# Mutating a nanobody against 3-hydroxyacyl-CoA dehydrogenase

The starting design is a nanobody (VHH) set against a gammaproteobacterial 3-hydroxyacyl-CoA dehydrogenase.

Target: MGAGIAEVAASHGHQVLLYDISAEALTRAIDGIHARLNSRVTRGKLTAETCERTLKRLIPVTDIHALAAANLVIEAASERLEVKKALFAQLAEVCPPQTLLTTNTSSISITAIAAEVKNPERVAGLHFFNPAPVMKLVEVVSGLATAAEVVEQLCELTLSWGKQPVRCHSTPGFIVNRVARPYYSEAWRALEEQVAAPEVIDAALRDGAGFPMGPLELTDLIGPGRQFCCHLFGV

Starting design: EVQLVESGGGLVQPGGSLTLSCAASGFTVSDDPMAWYRQAPGKKRELVAFINTEGRTKYMDSVKGRFTISRDNAKNSVYLQMNSLRAEDTAVYYCAAILSRDARVSWGQGTLVTVSS

Computed backbone of the complex, before any changes:
């Protein structure tokens, strides 16, 4: 999942800092991106020049201090709350206060992750669906502290990537996390067509159909389980 | 072996200017992102200026309009032009290279800048 997100960002001109504690994991991620891009070159869907430029924008790093240069961090690591809280606290110390701090979590509360983060208004969810280069839907998830301007910036960014952002609120559990895999495409179409806040959709379903709506849980489709962080937008 | 050698630090009065230089060897400065960081006593190291491989720059808010990062590919060097210096700019300044081939950050030894009357 993190490698797919990095591929999307690099394909749209961003210099991407790929962070992991394991250099081997970074090599595997970049090799995977390279293979996918080369396949498109072979099929005539991408020029060799564009492939080379895209790959050159992928900068592997094992030193978290490099992430101070990032305008946006997208965390796509293990789905453990205590790990994410520790990482976000560390990112908040390393990154300037203006850096947007996001997570691709499918199940963990954005409000909980932000609780001990300095300047928590910059913390949001940015949830991509697997495979990230192909799926157009992106959930922009606000927590209790998330600033409206942050949500707007994330929507504008993902629109510039040809994605379809949908605004969601983080409550205990994500609304989208409750969508079963067989109904995945139907849920996305409904959200895409309405462009509505999750609480509006939730209220309509409760009132009209008696549907048991609560926090949604989505099966996590992220690939190999090491974290990636992205430096996006202008660097 | 990658080496970054900083120079140009020193004592300067408020409102003055300094140019910091970072001579690089073991890699080409245009192939990797380059940066200047600083660390004041009792504070954490912070990014001051960044230049990516395509020449785009980023600055910390407090130095925007006063500091300029640049590259000279012929001399394989990176510079930080510091104008309108203030007491709060007093720090050790470090050149850094984000080396993609090794997934590492290479740091220089640091050069001290003191802004004092």
């Amino acid at each position: 999942m993190g490698a797919g997100i990095a591929e999307v960002a690099a394909s749209h001109g961003h210099q991407v800092l790929l962070y992991d504690i394991s250099a081997e994991a970074l090599t595997r991620a970049i090799d995977g991106i390279h293979a996918r891009l080369n396949s498109r070159v072979t099929r005539g869907k991408l020029t060799a020049e564009t492939c080379e430029r895209t790959l050159k924008r992928l900068i592997p790093v094992t030193d978290i201090h490099a992430l101070a240069a990032a305008n946006l961090v997208i965390e796509a690591a293990s789905e453990r709350l205590e790990v994410k809280k520790a990482l976000f606290a560390q990112l908040a110390e390393v990154c300037p206060p203006q850096t947007l701090l996001t997570t691709n979590t499918s199940s963990i509360s954005i409000t909980a992750i932000a609780a001990e983060v300095k300047n928590p208004e910059r913390v949001a969810g940015l949830h991509f669906f697997n495979p990230a280069p192909v799926m157009k839907l992106v959930e922009v998830v606000s927590g209790l502290a998330t600033a409206a301007e942050v949500v707007e910036q994330l929507c504008e960014l993902t629109l510039s990537w040809g994605k379809q952002p949908v605004r969601c609120h983080s409550t205990p559990g994500f609304i989208v996390n409750r969508v079963a895999r067989p109904y995945y495409s139907e849920a996305w179409r409904a959200l895409e067509e309405q462009v509505a806040a999750p609480e509006v959709i939730d209220a309509a379903l409760r009132d009209g159909a008696g549907f048991p709506m609560g926090p949604l849980e989505l099966t996590d489709l992220i690939g190999p389980g090491r974290q990636f962080c992205c430096h996006l937008f202008g660097v | 072996e990658v080496q970054l050698v900083e120079s140009g630090g020193g004592l300067v009065q408020p409102g003055g200017s300094l140019t910091l230089s970072c001579a690089a060897s073991g890699f080409t400065v245009s192939d990797d992102p380059m940066a200047w960081y600083r660390q004041a006593p009792g504070k954490k190291r912070e990014l001051v200026a960044f230049i990516n491989t395509e020449g785009r720059t980023k600055y910390m808010d407090s130095v925007k309009g006063r500091f300029t990062i640049s590259r000279d590919n012929a001399k394989n060097s990176v510079y930080l032009q510091m104008n309108s210096l203030r007491a709060e700019d007093t720090a050790v300044y470090y050149c850094a290279a984000i080396l993609s081939r090794d997934a590492r950050v290479s740091w220089g030894q640091g050069t001290l800048v003191t802004v004092s009357s």

All structures and binding effects here are model predictions, and experiments might show otherwise. Numbering is sequential along each chain, with no antibody scheme.

The binder's CDR3 lies along target I59 to A66, and its CDR1 residue P33 also meets I59. CDR2 reaches target Q15, R57 and A69 to N71, while framework residues Y37 and L47 cover the target helix around A68. Each step mutates the baseline, the best design so far.

1. Problem: What does P33W do in CDR1? Solution: It is strongly disfavored by the calculation. Proline rests against target I59, whereas the tryptophan variant cannot be placed reliably. The large ring may not fit here.

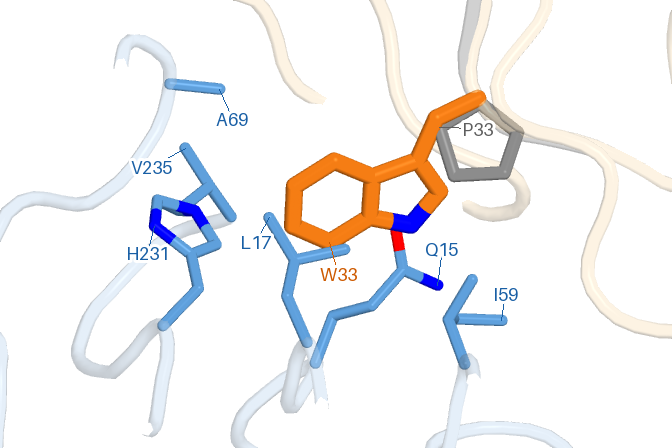
P33W laid onto the earlier pose near target Q15, L17 and I59, with the old side chain gray, the new one orange and target residues blue. Each close-up shows one of several predicted models, with close polar atoms joined by dashes; the description keeps to bonds found in a majority of the models.

2. Problem: How does R104G fare in CDR3? Solution: It brings a large predicted loss. Arginine only grazes target P60 and T62, yet the glycine variant has no dependable placement. Such light contacts do not explain the result.

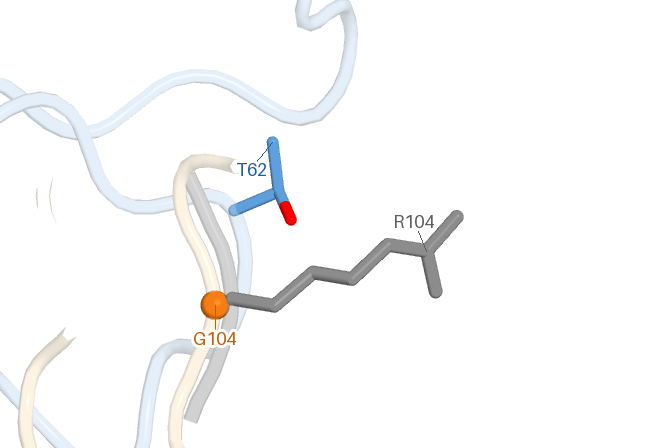
R104G beside target T62.

3. Problem: What follows from S100R in CDR3? Solution: The variant is predicted to bind far more tightly and becomes the baseline. Arginine keeps serine's packing against target I59 and P60 and adds a hydrogen bond to the target K56 backbone, although binder V105 loses contact with target A66. A long chain with a polar tip plausibly spans this strand well.

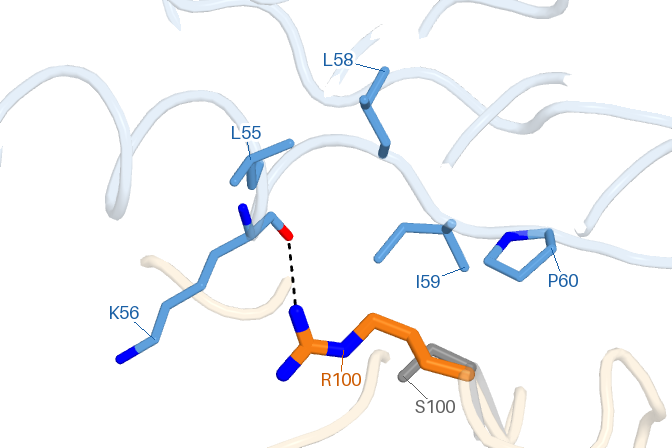
S100R with target K56, I59 and P60.

4. Problem: How does P33N affect CDR1? Solution: It is predicted to impair binding. Packing against target I59 gives way to a hydrogen bond with target Q15, while binder T53 loses its backbone bond to Q15. Together with step 1, this suggests a preference for a compact, nonpolar residue.

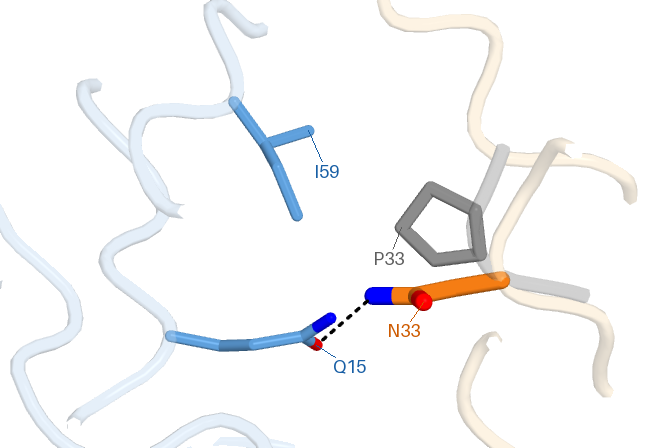
P33N with target Q15 and I59.

5. Problem: What comes of V105A in CDR3? Solution: Much weaker binding is predicted. Valine leans on target D63, and with alanine the binder's position is uncertain. The branched side chain may help seat the loop.

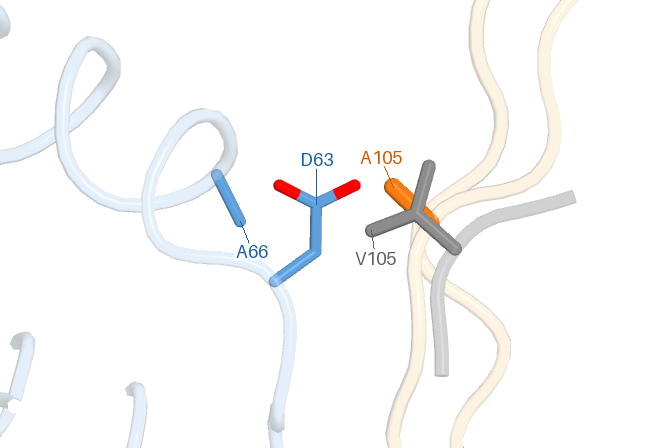
V105A near target D63 and A66.

6. Problem: What does R56W do in CDR2? Solution: Predicted binding is essentially unchanged, and the baseline stays. Arginine touches target G225 and tryptophan finds no lasting partner, so that contact appears dispensable.

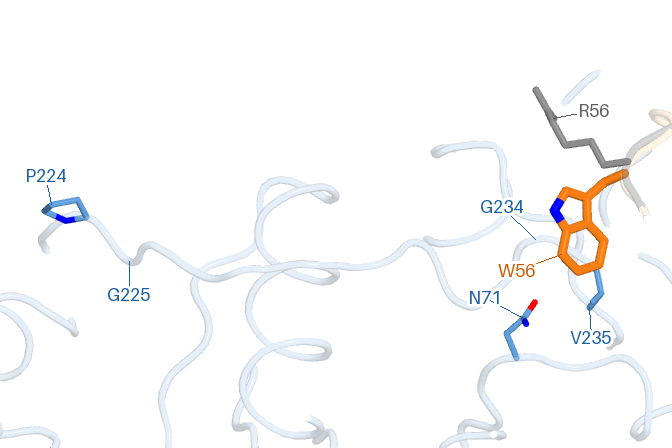
R56W near target N71, P224 and G225.

7. Problem: How does E54Y fare in CDR2? Solution: The calculation strongly disfavors it. Glutamate forms a salt bridge with target R57, while tyrosine merely lies against it. Binder T53 also loses its backbone bond to target Q15. Packing apparently cannot replace the charge pair.

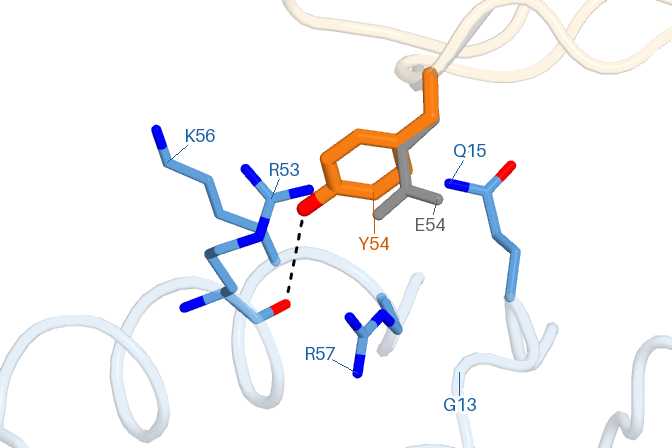
E54Y with target Q15 and R57.

8. Problem: What happens with R100N in CDR3? Solution: A large loss is predicted. Arginine spans target K56, I59 and P60, but no reliable arrangement emerges with asparagine, which is polar but probably too short to do the same.

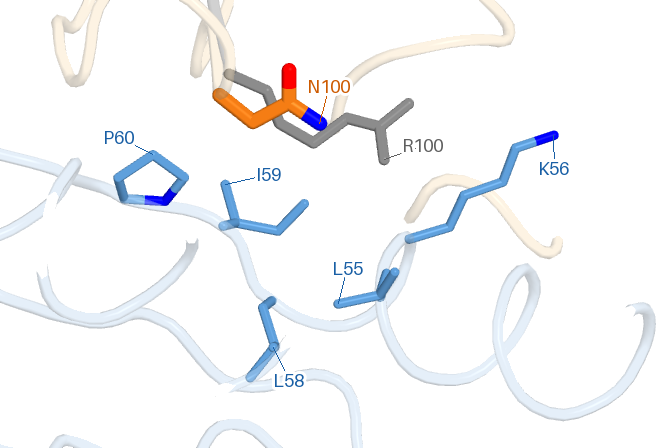
R100N near target K56, I59 and P60.

9. Problem: What about R100Y? Solution: It is predicted to impair binding severely, and its contacts cannot be assigned with confidence. A rigid ring may be unable to follow arginine's path across target I59 and P60 to K56.

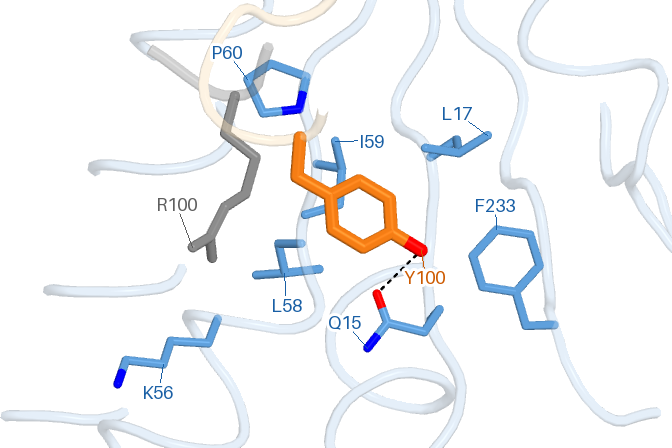
R100Y near target L17, K56, I59 and P60.

10. Problem: What is the effect of K58H in CDR2? Solution: The variant is predicted to bind far more weakly. Lysine lies against target A69 and hydrogen-bonds to target N71 and the A69 and A70 backbone. Histidine leaves the placement unresolved, perhaps because it lacks lysine's reach and steady positive charge.

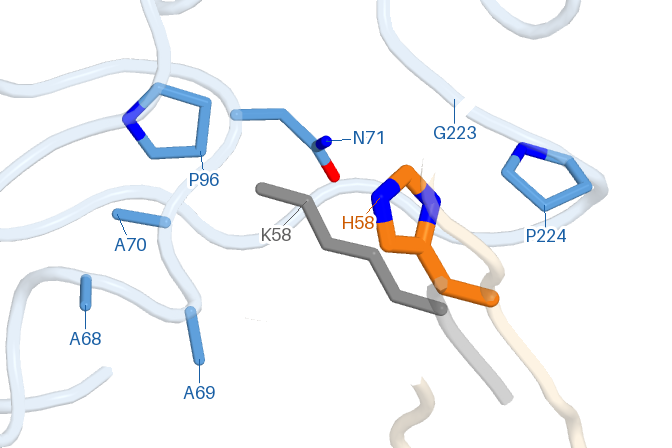
K58H with target A69, A70 and N71.

11. Problem: How does E54R fare in CDR2? Solution: The predicted loss is large. The salt bridge to target R57 is no longer possible, and no trustworthy arrangement replaces it. Repulsion between two arginines is a likely cause.

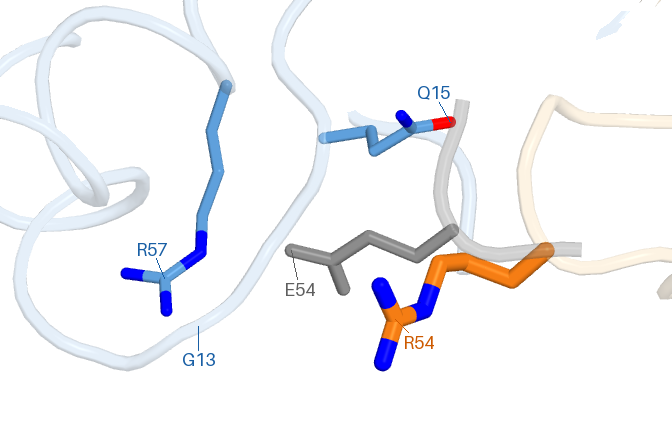
E54R near target G13, Q15 and R57.

12. Problem: What does R100L do in CDR3? Solution: It is disfavored by the calculation. The binder sits differently, with leucine against target L17 and I59, lacking arginine's contacts with target K56 and P60. Hydrophobic packing alone seems insufficient here.

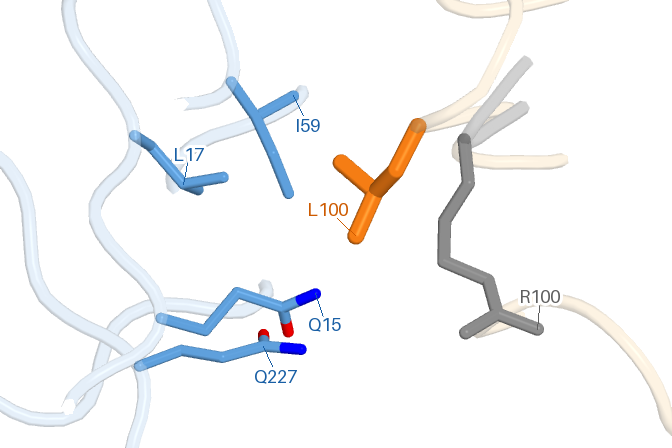
R100L with the old binder laid onto the new pose, near target Q15, L17 and I59.

13. Problem: What comes of I98F in CDR3? Solution: It is predicted to improve binding and joins S100R in the baseline. Isoleucine contacts target I59 and A66, while phenylalanine contacts L17 and A66. The larger ring may fill this nonpolar patch better. Binder R56 also gains a hydrogen bond to the target P224 backbone.

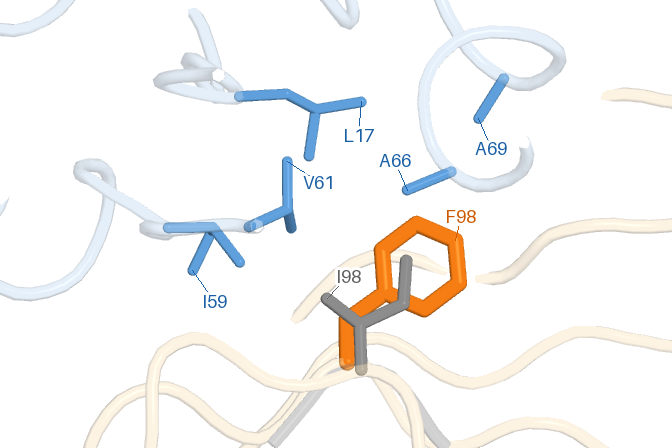
I98F among target L17, I59, V61 and A66.

14. Problem: How does E54Y fare on this baseline? Solution: It again brings a large predicted loss. Tyrosine now hydrogen-bonds to target R57 and rests against it and target G225, but the salt bridge is gone. Every substitution tried here points to a need for negative charge.

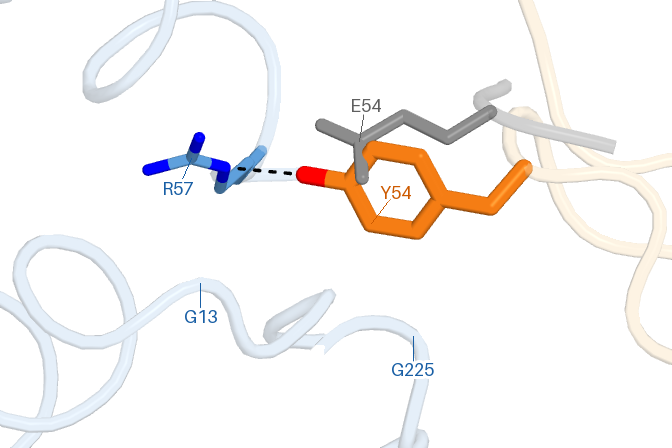
E54Y with target G13, R57 and G225.

15. Problem: What follows from K58S in CDR2? Solution: Weaker binding is predicted. Lysine's bonds to the target A69 and A70 backbone vanish, and serine holds no stable contact, again suggesting that reach matters. Binder E54 gains a salt bridge with target R53, but binder Y37 loses packing against target H65, and binder R56 loses target P224 and G225.

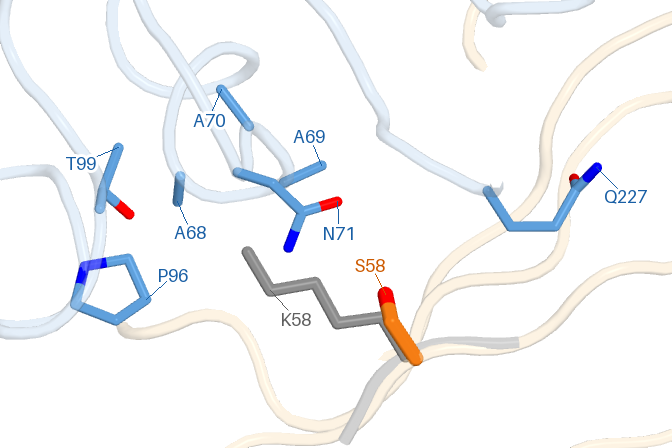
K58S near target A69, A70 and N71.

16. Problem: What does R100S, a return to the starting residue, do in CDR3? Solution: It is predicted to impair binding. Arginine in this baseline lies against target K56, I59 and P60, while serine only brushes the last two. Binder Y37 also loses its packing against target H65, and binder R56 its bond to target P224. Arginine is favored even without its earlier hydrogen bond, so its reach probably matters.

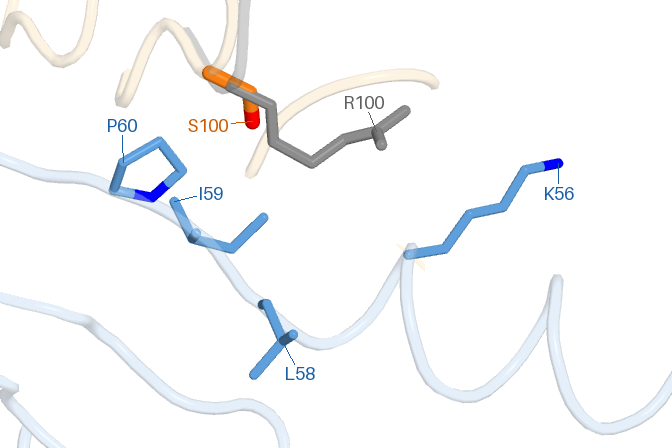
R100S with target K56, I59 and P60.

17. Problem: How does S30E fare in CDR1? Solution: The calculation finds little difference, and the baseline stays. Serine skims target K56, and glutamate forms no persistent contact, let alone a salt bridge. Binder Y37 loses packing against target H65, and binder R56 loses target P224 and G225, which suggests these contacts count for little.

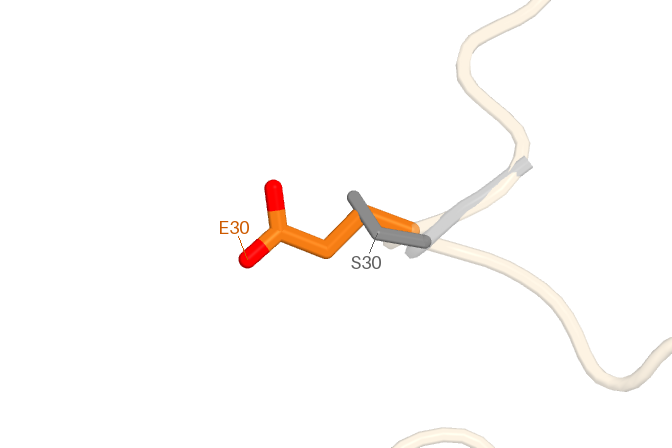
S30E, with no target residue close enough to be drawn.

The best design comes from step 13 and carries S100R and I98F. It is predicted to bind far more tightly than the starting design, with moderate confidence in the modelled interface.

Final design: EVQLVESGGGLVQPGGSLTLSCAASGFTVSDDPMAWYRQAPGKKRELVAFINTEGRTKYMDSVKGRFTISRDNAKNSVYLQMNSLRAEDTAVYYCAAFLRRDARVSWGQGTLVTVSS

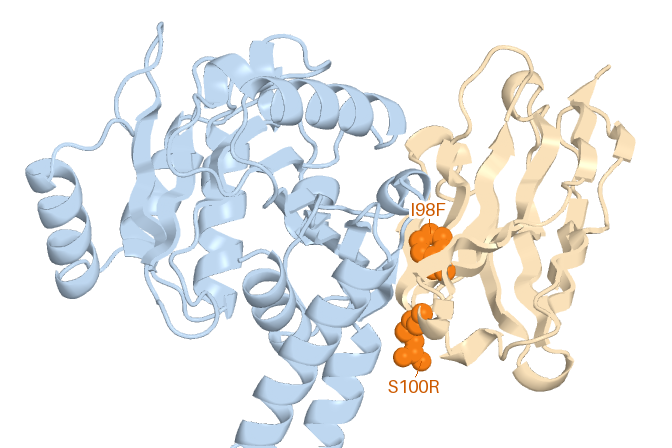
The whole final complex, with the target pale blue, the binder pale orange and the side chains from I98F and S100R as orange spheres.

Against this target, the predictions favor a binder anchored through both CDR2 and CDR3. In CDR2, they favor a negative charge at 54 facing target R57, and a long lysine at 58 reaching the target A69 and A70 backbone. In CDR3, they favor an aromatic ring at 98 against target L17 and A66, arginine at 100 across target K56, I59 and P60, and valine at 105 beside target D63. In CDR1, compact P33 suits target I59.

Binder positions 30 and 56 tolerate the one mutation tried at each, and the framework contacts are untested. The predictions argue against bulky or polar replacements at binder position 33, neutral or positive ones at 54, shorter side chains at 58, 100 or 105, a rigid ring at 100, and glycine at 104.